Client: The target is fluorescence recovery protein from Pseudomonadota: MHDLKWSAAEKKLAHHVFEAALTTELAEIMADFKARAAAITQPQEIWPLQEYLARKQREIDRKYDYRYSQLLFVFGQLIREERVQEAQLAGLSEEKLGYIRRSASL

My starting antibody Fv is: VH: EVQLVESGGGLVQPGGSLRLSCAASGFALIAYSIHWVRKAPGKGLEWVARIRTMQNIIRYADSVKGRFTISADTSKNTAYLQMNSLRAEDTAVYYCSRSIRPDAWVPEYWGQGTLVTVSS VL: DIQMTQSPSSLSASVGDRVTITCRASQDIRKWLAWYQEKPGKAPKLLIYSADTLQSGVPSRFSGSRSGTDFTLTISSLQPEDFATYYCQQHKDKLLTFGQGTKVEIK

Predicted complex (target, then binder):
């Protein structure tokens, strides 16, 4: 894959949007886990909760890849999940925004 | 178990207002997108509105924009649809629905619906 | 806006038949199409999303496919419980639109 150039301003914007999205998604997972835990009534139901958390950990590790070669794909996925809006990325070049839009529309 | 229970429907005159509620259980509403979708008598499904609660991203169908307001109260795990300036064509069963996690634009789990009748 | 046109509007078929329902998008929506089943008095049930991804718990006799802007829902061997109205829904755009529905009646 041919790497695109990232200005200092673009790197700062990307880092900010990426970190904010990660932080809010972890807060969502915590809230969702608490709700799921509150809904169980039998001891054996704890093992599905463990499986839920393990799956979420793998999803987070796979999704939030802060390599510049992967960031445009990451942002595309975050837009599709409505964790990020394109307007938050307006400081990126139009070329990068085009890649992000196509990734979100795959 | 995931449940969505709609309430607040009823009979209202044109120009009136109603507030619908969507109580969620078995999951945290803040972690998902919540949709309202309606089905008018003799017609198909029509998407109405969506809220992505954590990010506060809100979208409306053109047919209801300016008249309807979607909101959520995370402390009650409940979403709302405030419907103002109601018209006869707003008569429908209103469903709330939770999106799948990887795509906020796919309603997955649906409630049983609540009937809204706008009639003189 | 993206318009979704379903055909046919209704059909009658026998148990065991292969049933095909078509949905056409007014513009390119890539793979971003979902299918729902609605039974009288019940809420819609998600069957398929992203054109061909089968939702968990949905019988394997349901499948989806895409050819350009034409999308097909196929029921390989119709069962009595498959009497329902089927809707497509595009999820390419943040403003969701549904097809008009296809009613499937069992003879």
């Amino acid at each position: 894959m041919h790497d695109l150039k990232w200005s200092a301003a673009e790197k700062k914007l990307a880092h900010h949007v990426f970190e904010a999205a990660l932080t809010t998604e972890l807060a969502e997972i915590m809230a969702d886990f608490k709700a799921r835990a509150a809904a169980i009534t039998q001891p054996q139901e704890i093992w599905p909760l463990q499986e839920y958390l393990a799956r979420k950990q793998r999803e987070i590790d796979r999704k939030y890849d802060y390599r510049y070669s992967q960031l445009l794909f990451v942002f595309g996925q975050l837009i599709r999940e409505e964790r990020v809006q394109e307007a938050q990325l307006a400081g990126l070049s139009e070329e990068k925004l085009g890649y992000i839009r196509r990734s979100a529309s795959l | 178990e995931v449940q969505l229970v709609e309430s607040g429907g009823g009979l209202v005159q044109p120009g009136g207002s109603l507030r619908l509620s969507c109580a969620a259980s078995g999951f945290a509403l803040i972690a998902y997108s919540i949709h309202w979708v309606r089905k008018a008598p003799g017609k198909g499904l029509e998407w109405v509105a969506r809220i992505r609660t954590m990010q506060n991203i809100i979208r409306y169908a053109d047919s209801v924009k300016g008249r309807f307001t979607i909101s959520a109260d995370t402390s009650k795990n409940t979403a709302y649809l405030q419907m103002n300036s109601l018209r006869a064509e707003d008569t429908a069963v209103y469903y709330c629905s939770r999106s799948i996690r990887p795509d906020a634009w796919v309603p997955e789990y649906w409630g049983q619906g609540t009937l809204v009748t706008v009639s003189s | 806006d993206i318009q979704m046109t379903q055909s046919p509007s209704s059909l009658s078929a026998s148990v065991g038949d292969r049933v095909t329902i078509t949905c056409r998008a007014s513009q390119d929506i890539r793979k971003w199409l979902a299918w729902y089943q609605e039974k009288p008095g019940k809420a819609p049930k998600l069957l398929i999303y992203s054109a061909d991804t089968l939702q968990s718990g949905v019988p394997s006799r349901f499948s989806g496919s895409r050819s350009g802007t034409d999308f097909t829902l196929t029921i390989s061997s119709l069962q009595p419980e498959d009497f329902a109205t089927y809707y497509c829904q595009q999820h390419k755009d943040k403003l969701l639109t549904f097809g008009q529905g296809t009613k499937v009646e069992i003879k």

Where does it sit?

Consultant: On a highly charged patch of the target, spanning helical residues Glu28, Asp32, Arg36, Arg80 and Glu81 and loop residues Glu82, Arg83, Gln85, Ser105 and Leu106. Antibody residues carry HC or LC for heavy or light chain, numbered sequentially along each; unlabelled residues are the target's. Every structure and effect here comes from computer prediction, not measurement.

Client: What about LC p.His91Asp? The histidine, in CDR-L3, hydrogen-bonds to Arg80 through its backbone.

Consultant: The predicted effect is negative. The aspartate keeps that bond and adds a salt bridge to Arg80, but HC Asp103 loses its own bridge there and ends up near Glu81, while HC Trp105 loses a hydrogen bond to Glu82. The two aspartates may compete for one arginine.

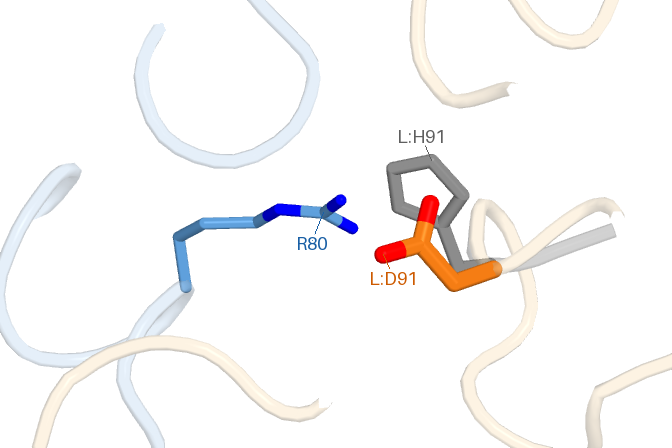
LC p.His91Asp beside target Arg80, with the old side chain gray, the new one orange and target residues blue. These views use one predicted model apiece and draw its polar contacts as dashes; the text goes by what most predictions agree on, which may be fewer bonds.

Client: And HC p.Ser33Asn + p.Ile57His + p.Asp103Leu? The serine grazes Glu82, the isoleucine rests against Glu82 and Gln85, and the aspartate pairs with Arg80.

Consultant: Predicted binding is sharply reduced. No reliable placement emerges, so there are no new contacts to read and no single swap to blame.

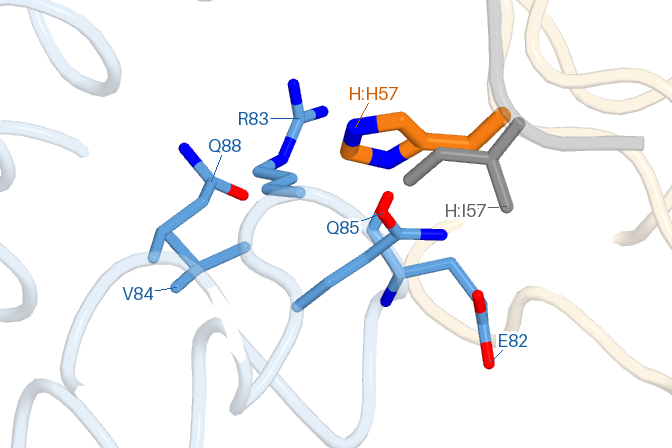
HC p.Ile57His with target Glu82, Arg83 and Gln85.

Client: Take HC p.Tyr32Trp + p.Arg59Tyr + p.Pro102Leu. The tyrosine hydrogen-bonds to Asp32 and Arg36, the arginine to Gln85, and the proline brushes Arg80 and Glu81.

Consultant: That is expected to hurt badly, and the binding position becomes uncertain. Losing the tyrosine hydroxyl, which can both donate and accept hydrogen bonds, may contribute.

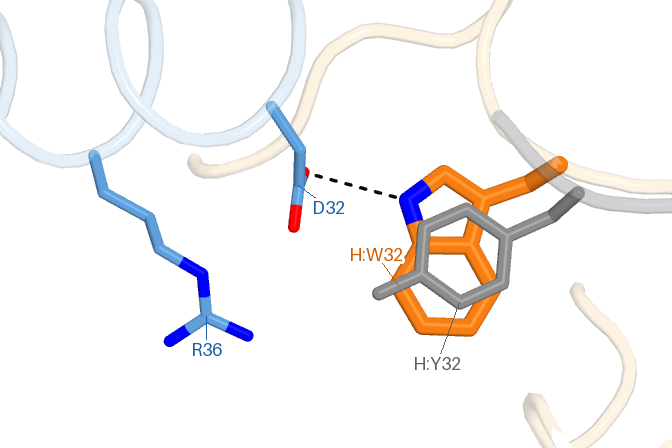
HC p.Tyr32Trp with target Asp32 and Arg36.

Client: What does HC p.Asp103Met do alone, given that CDR-H3 aspartate's salt bridge to Arg80?

Consultant: Predicted binding is essentially unchanged. Methionine makes no lasting contact, while HC Pro102 settles against Glu81. The bridge seems dispensable, perhaps because pairing exposed charges barely repays the cost of shedding their water.

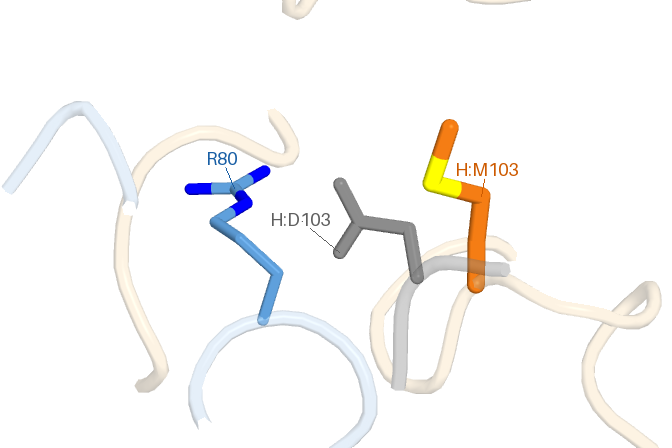
HC p.Asp103Met near target Arg80.

Client: Consider HC p.Ala31Thr + p.Ser33Ala + p.Arg52Met. The alanine lies against Glu28 and Asp32, and the serine skims Glu82. The arginine bridges to Glu28, bonds to the Glu81 backbone and leans on Glu82, near Arg83.

Consultant: Predicted affinity falls steeply, with no dependable pose. Methionine cannot reproduce the arginine's polar bonds, a plausible cause, though the other swaps could matter too.

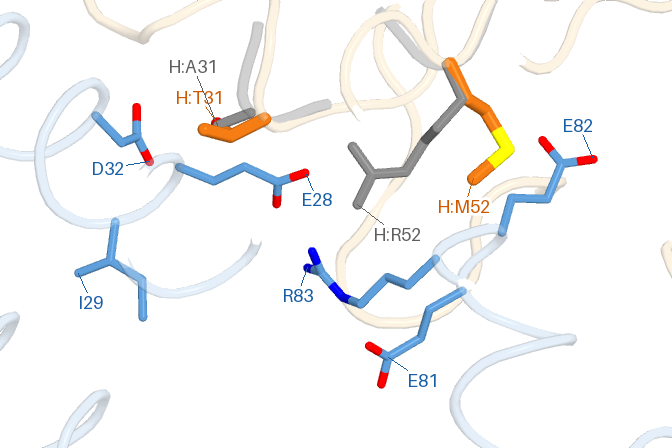
HC p.Arg52Met + p.Ala31Thr, overlaid on the earlier pose, with target Glu28, Asp32, Glu81 and Glu82.

Client: How about HC p.Gln55Phe, in CDR-H2? The glutamine hydrogen-bonds to Glu28 and lies along Arg83.

Consultant: The predicted effect is strongly negative, and the complex has no trustworthy arrangement. A bulky ring without a hydrogen-bond donor probably fits poorly between those charged side chains.

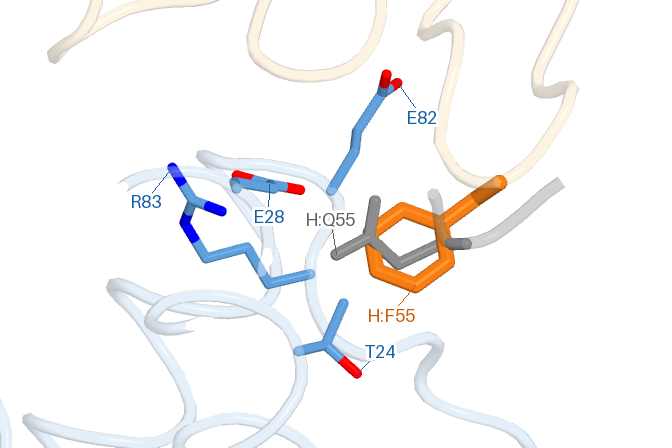
HC p.Gln55Phe with target Thr24, Glu28 and Arg83.

Client: What about HC p.Arg101Asn? That CDR-H3 arginine sits near the like charge of Lys56.

Consultant: Predicted binding is greatly reduced. Asparagine finds no stable partner, HC Trp105 loses its hydrogen bond to Glu82, and HC Arg59 gains a bridge there. Relieving the repulsion is apparently not enough, and the contacts don't explain so large a drop.

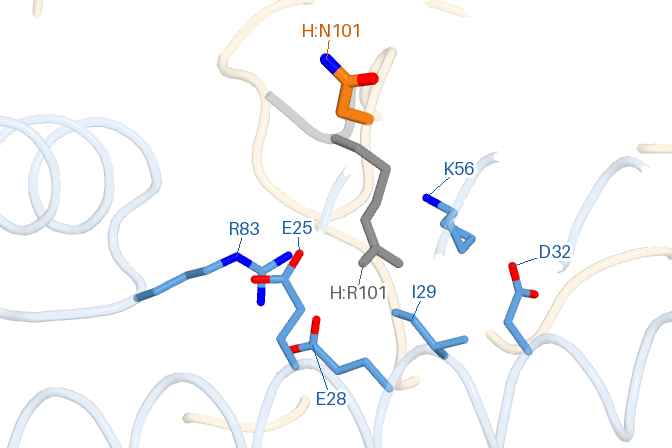
HC p.Arg101Asn with target Glu25, Glu28, Lys56 and Arg83.

Client: And HC p.Arg101Lys, replacing the same arginine beside Lys56?

Consultant: The predicted effect is neutral. Lysine bridges to Glu28 but approaches Arg83, so attraction and repulsion may roughly cancel.

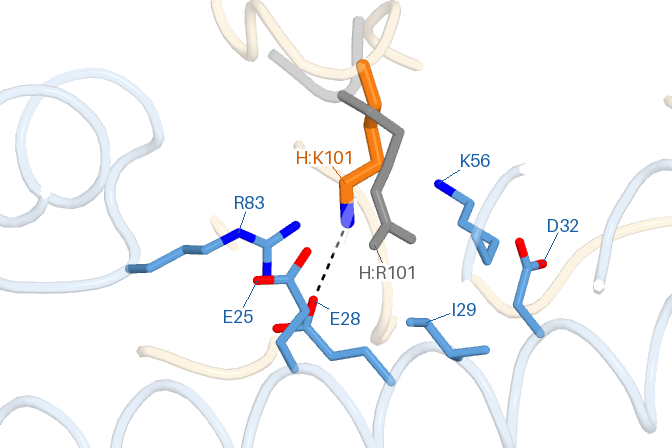
HC p.Arg101Lys with target Glu28, Lys56 and Arg83.

Client: What happens with HC p.Pro102Ser? The proline makes only glancing contact with Arg80 and Glu81.

Consultant: Predicted affinity rises, and this candidate becomes the current lead. The serine's backbone hydrogen-bonds to Gln77. Removing the proline ring frees an amide hydrogen and loosens the loop, either of which could allow that bond.

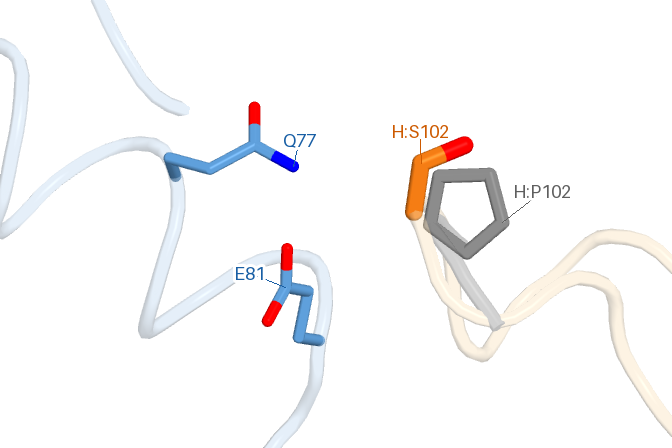
HC p.Pro102Ser with target Gln77 and Glu81.

Client: On that lead, take HC p.Ile30Tyr + p.Arg50Trp + p.Trp105Asp. The isoleucine touches Ala31, the arginine bridges to Glu82, and the tryptophan lies against Arg80 and Glu82, hydrogen-bonding to the latter.

Consultant: The set is expected to hurt severely, and no credible docking remains. Stripping Glu82 of those partners while putting an acid beside it is a likely factor, though no swap is isolated.

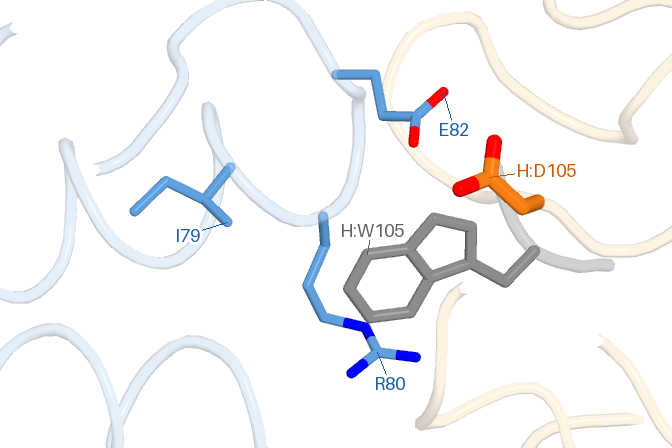
HC p.Trp105Asp, overlaid on the earlier pose, with target Ile79, Arg80 and Glu82.

Client: How does HC p.Ile57Val fare? The isoleucine, in CDR-H2, rests on Glu82 and Gln85.

Consultant: Predicted binding stays about level, so the current lead stands. The shorter valine only just reaches both residues, suggesting that snug contact here adds little.

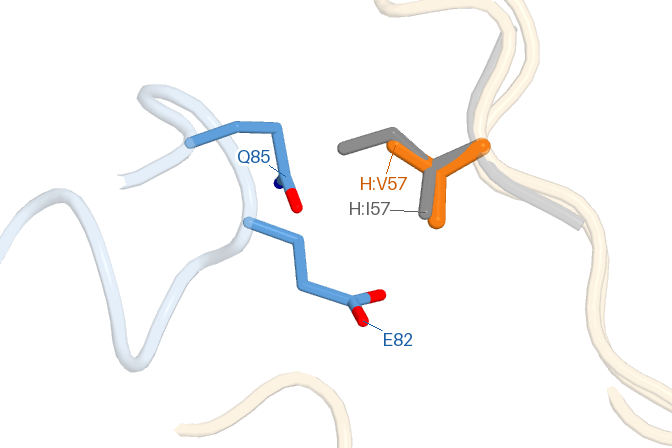
HC p.Ile57Val with target Glu82 and Gln85.

Client: What about HC p.Asp103Lys + p.Ala104Pro + p.Trp105Arg? The aspartate bridges to Arg80. The alanine shares a backbone hydrogen bond with Arg80 and touches Glu81 and Glu82. The tryptophan contacts Arg80 and bonds to Glu82.

Consultant: Predicted binding is improved, and all three swaps join the current lead. The lysine has no steady partner, the proline nestles against Glu81 and Glu82, and the arginine bridges to Glu82. HC Arg52 trades its Glu28 bridge for a bond to the Glu82 backbone, while HC Ser102 and LC His91 lose their backbone bonds. A stiffer, more positive loop may suit these glutamates, but the credit belongs to the set.

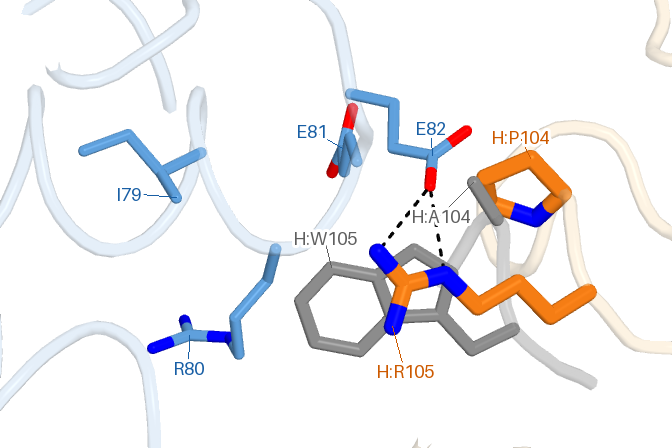
HC p.Ala104Pro + p.Trp105Arg with target Arg80, Glu81 and Glu82.

Client: Now HC p.Arg52Asn + LC p.Trp32Tyr. The arginine bonds to the backbones of Glu81 and Glu82, near Arg83, and the CDR-L1 tryptophan leans on Leu106.

Consultant: Predicted affinity drops a long way. Tyrosine still touches Leu106 and bonds to its backbone, but asparagine holds nothing consistently, and HC Arg101 exchanges a bridge to Glu59 for one to Glu28. The lost arginine is the likelier culprit, though the pair doesn't settle that.

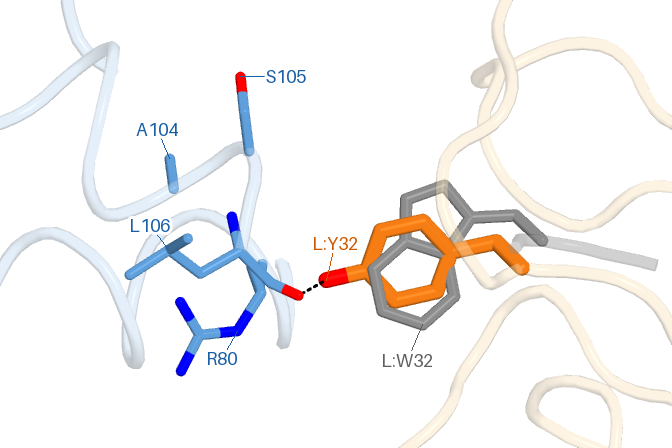
LC p.Trp32Tyr with target Arg80, Ser105 and Leu106.

Client: And HC p.Arg52Glu alone, where the arginine has those same backbone bonds?

Consultant: The predicted effect is heavily negative, leaving the pose unresolved. Glutamate cannot donate hydrogen bonds to backbone carbonyls, and repulsion from Glu28 and Glu82 probably outweighs any attraction to Arg83.

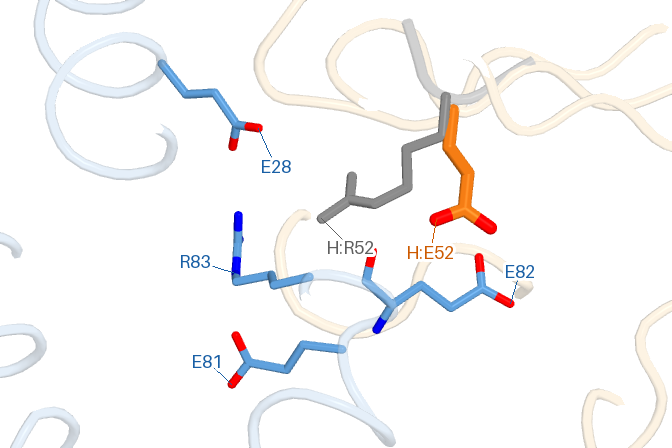
HC p.Arg52Glu, overlaid on the earlier pose, with target Glu28, Glu81, Glu82 and Arg83.

Client: What of HC p.Pro104Asp? The proline sits against Glu81 and Glu82.

Consultant: That is expected to hurt a great deal. Aspartate scarcely meets Glu81, and HC Arg52 and HC Arg101 shift to pair with Glu28, giving up a Glu82 backbone bond and the Glu59 bridge, respectively. An acid beside two glutamates likely unsettles the loop, as may losing proline's rigidity.

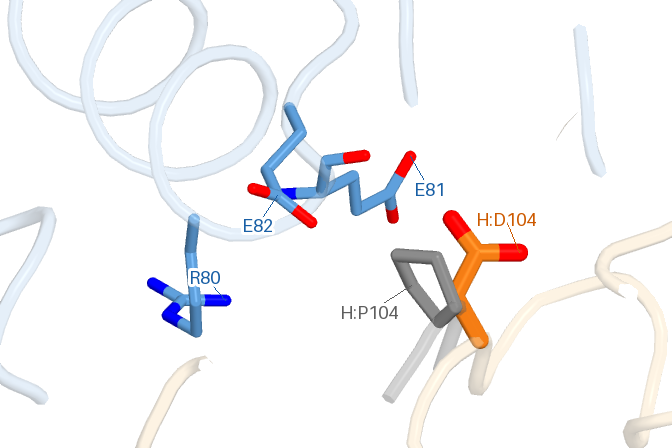
HC p.Pro104Asp with target Arg80, Glu81 and Glu82.

Client: Consider HC p.Tyr32Glu + p.Arg52Gln + p.Arg101Gln. The tyrosine bonds to Asp32 and Arg36, and HC Arg52 to the Glu81 and Glu82 backbones. HC Arg101 now bridges to Glu25 and Glu59, with Lys56, Lys63 and Arg83 close by.

Consultant: Predicted binding is much reduced. The glutamate faces the like charge of Asp32, both glutamines make only faint contact, and HC Ile30, HC Ala31 and HC Met54 lose contacts on the helix. Several losses probably add up.

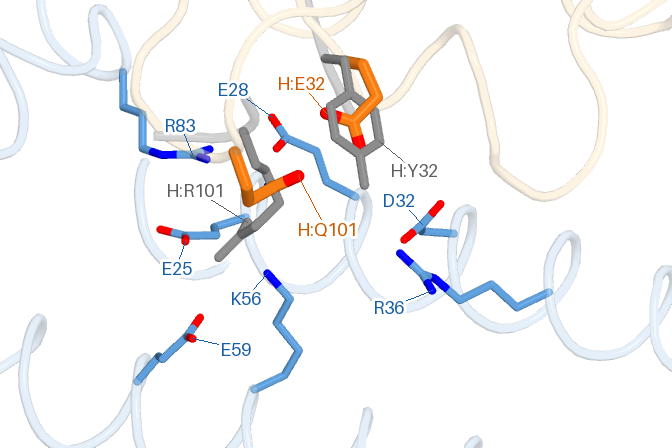
HC p.Arg101Gln + p.Tyr32Glu with target Glu25, Asp32, Arg36, Lys56 and Glu59.

Client: How about HC p.Arg98Glu + p.Pro104Gly? The arginine is near the like charge of Arg36, and the proline touches Glu81 and Glu82.

Consultant: Predicted affinity falls markedly. Neither new residue keeps a target contact, so the reversed charge earns no bridge to Arg36, and HC Arg52 loses its bond to Glu81. Glycine may leave the loop too floppy, or the lost arginine may have supported its base.

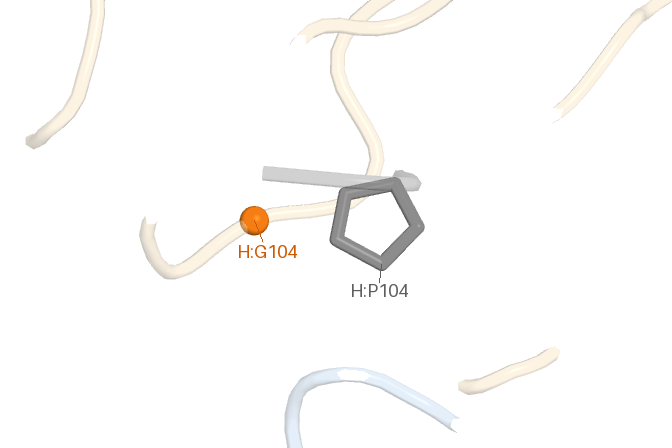
HC p.Pro104Gly, with the old binder overlaid on the new pose and no target residue near enough to draw.

Client: And HC p.Arg101Asp + LC p.His91Asp? The arginine pairs with Glu25 and Glu59 but presses against Lys56, near Lys63 and Arg83. The histidine now has no steady contact.

Consultant: The predicted effect is positive, and this candidate becomes the current lead. HC Asp101 bridges to Arg55 and Lys56 and makes a backbone hydrogen bond to Arg83, despite nearby Glu59. LC Asp91 holds Arg80 by a salt bridge and a backbone bond, and HC Arg105 bonds to the Arg80 backbone. The light-chain swap was predicted to hurt earlier, but its possible rival, HC Asp103, is now gone. That may explain the difference, though the two swaps' contributions cannot be separated.

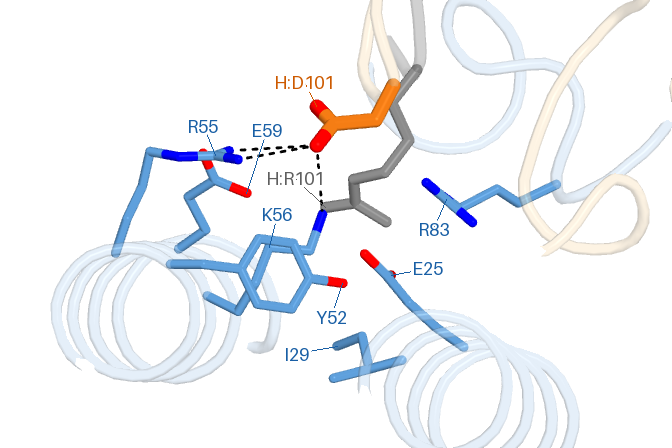
HC p.Arg101Asp with target Arg55, Lys56, Glu59 and Arg83.

Client: Which design comes out best overall?

Consultant: That one, with a confidently modelled interface and predicted binding far above the start. It carries HC p.Arg101Asp + p.Pro102Ser + p.Asp103Lys + p.Ala104Pro + p.Trp105Arg + LC p.His91Asp.

Its sequence is: VH: EVQLVESGGGLVQPGGSLRLSCAASGFALIAYSIHWVRKAPGKGLEWVARIRTMQNIIRYADSVKGRFTISADTSKNTAYLQMNSLRAEDTAVYYCSRSIDSKPRVPEYWGQGTLVTVSS VL: DIQMTQSPSSLSASVGDRVTITCRASQDIRKWLAWYQEKPGKAPKLLIYSADTLQSGVPSRFSGSRSGTDFTLTISSLQPEDFATYYCQQDKDKLLTFGQGTKVEIK

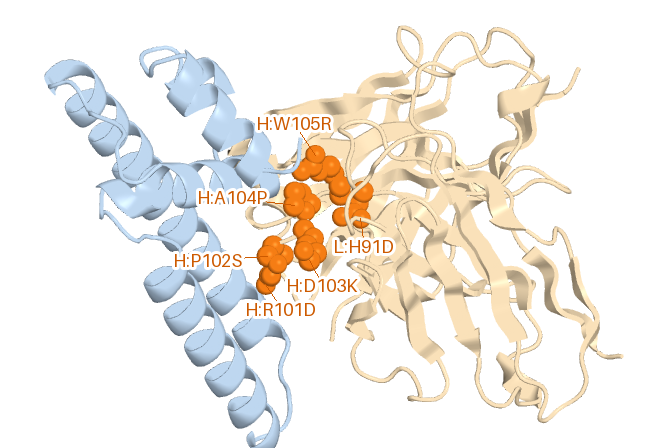
The whole final complex, with the target pale blue, the binder pale orange and side chains that differ from the start as orange spheres.

Client: So what does this target want from a binder?

Consultant: The predictions favor charges matched to each part of the site. Around Glu81 and Glu82, they favor long, positive hydrogen-bond donors, namely HC Arg50, HC Arg52 and HC Arg105, with compact, rigid HC Pro104 alongside. Acids suit the basic spots: HC Asp101 for Arg55 and Lys56, and LC Asp91 for Arg80. Several of those choices are supported only in combination.

They also favor keeping polar HC Gln55 at Glu28 and HC Tyr32 at Asp32 and Arg36, while LC Trp32 covers Arg80 and Ser105. HC 57 tolerates valine, and HC 103 needs no salt bridge.

Avoid replacing HC Arg52, and avoid an acid at HC 104, an aromatic ring at HC 55, a neutral amide at HC 101 and, probably, two acids competing for Arg80.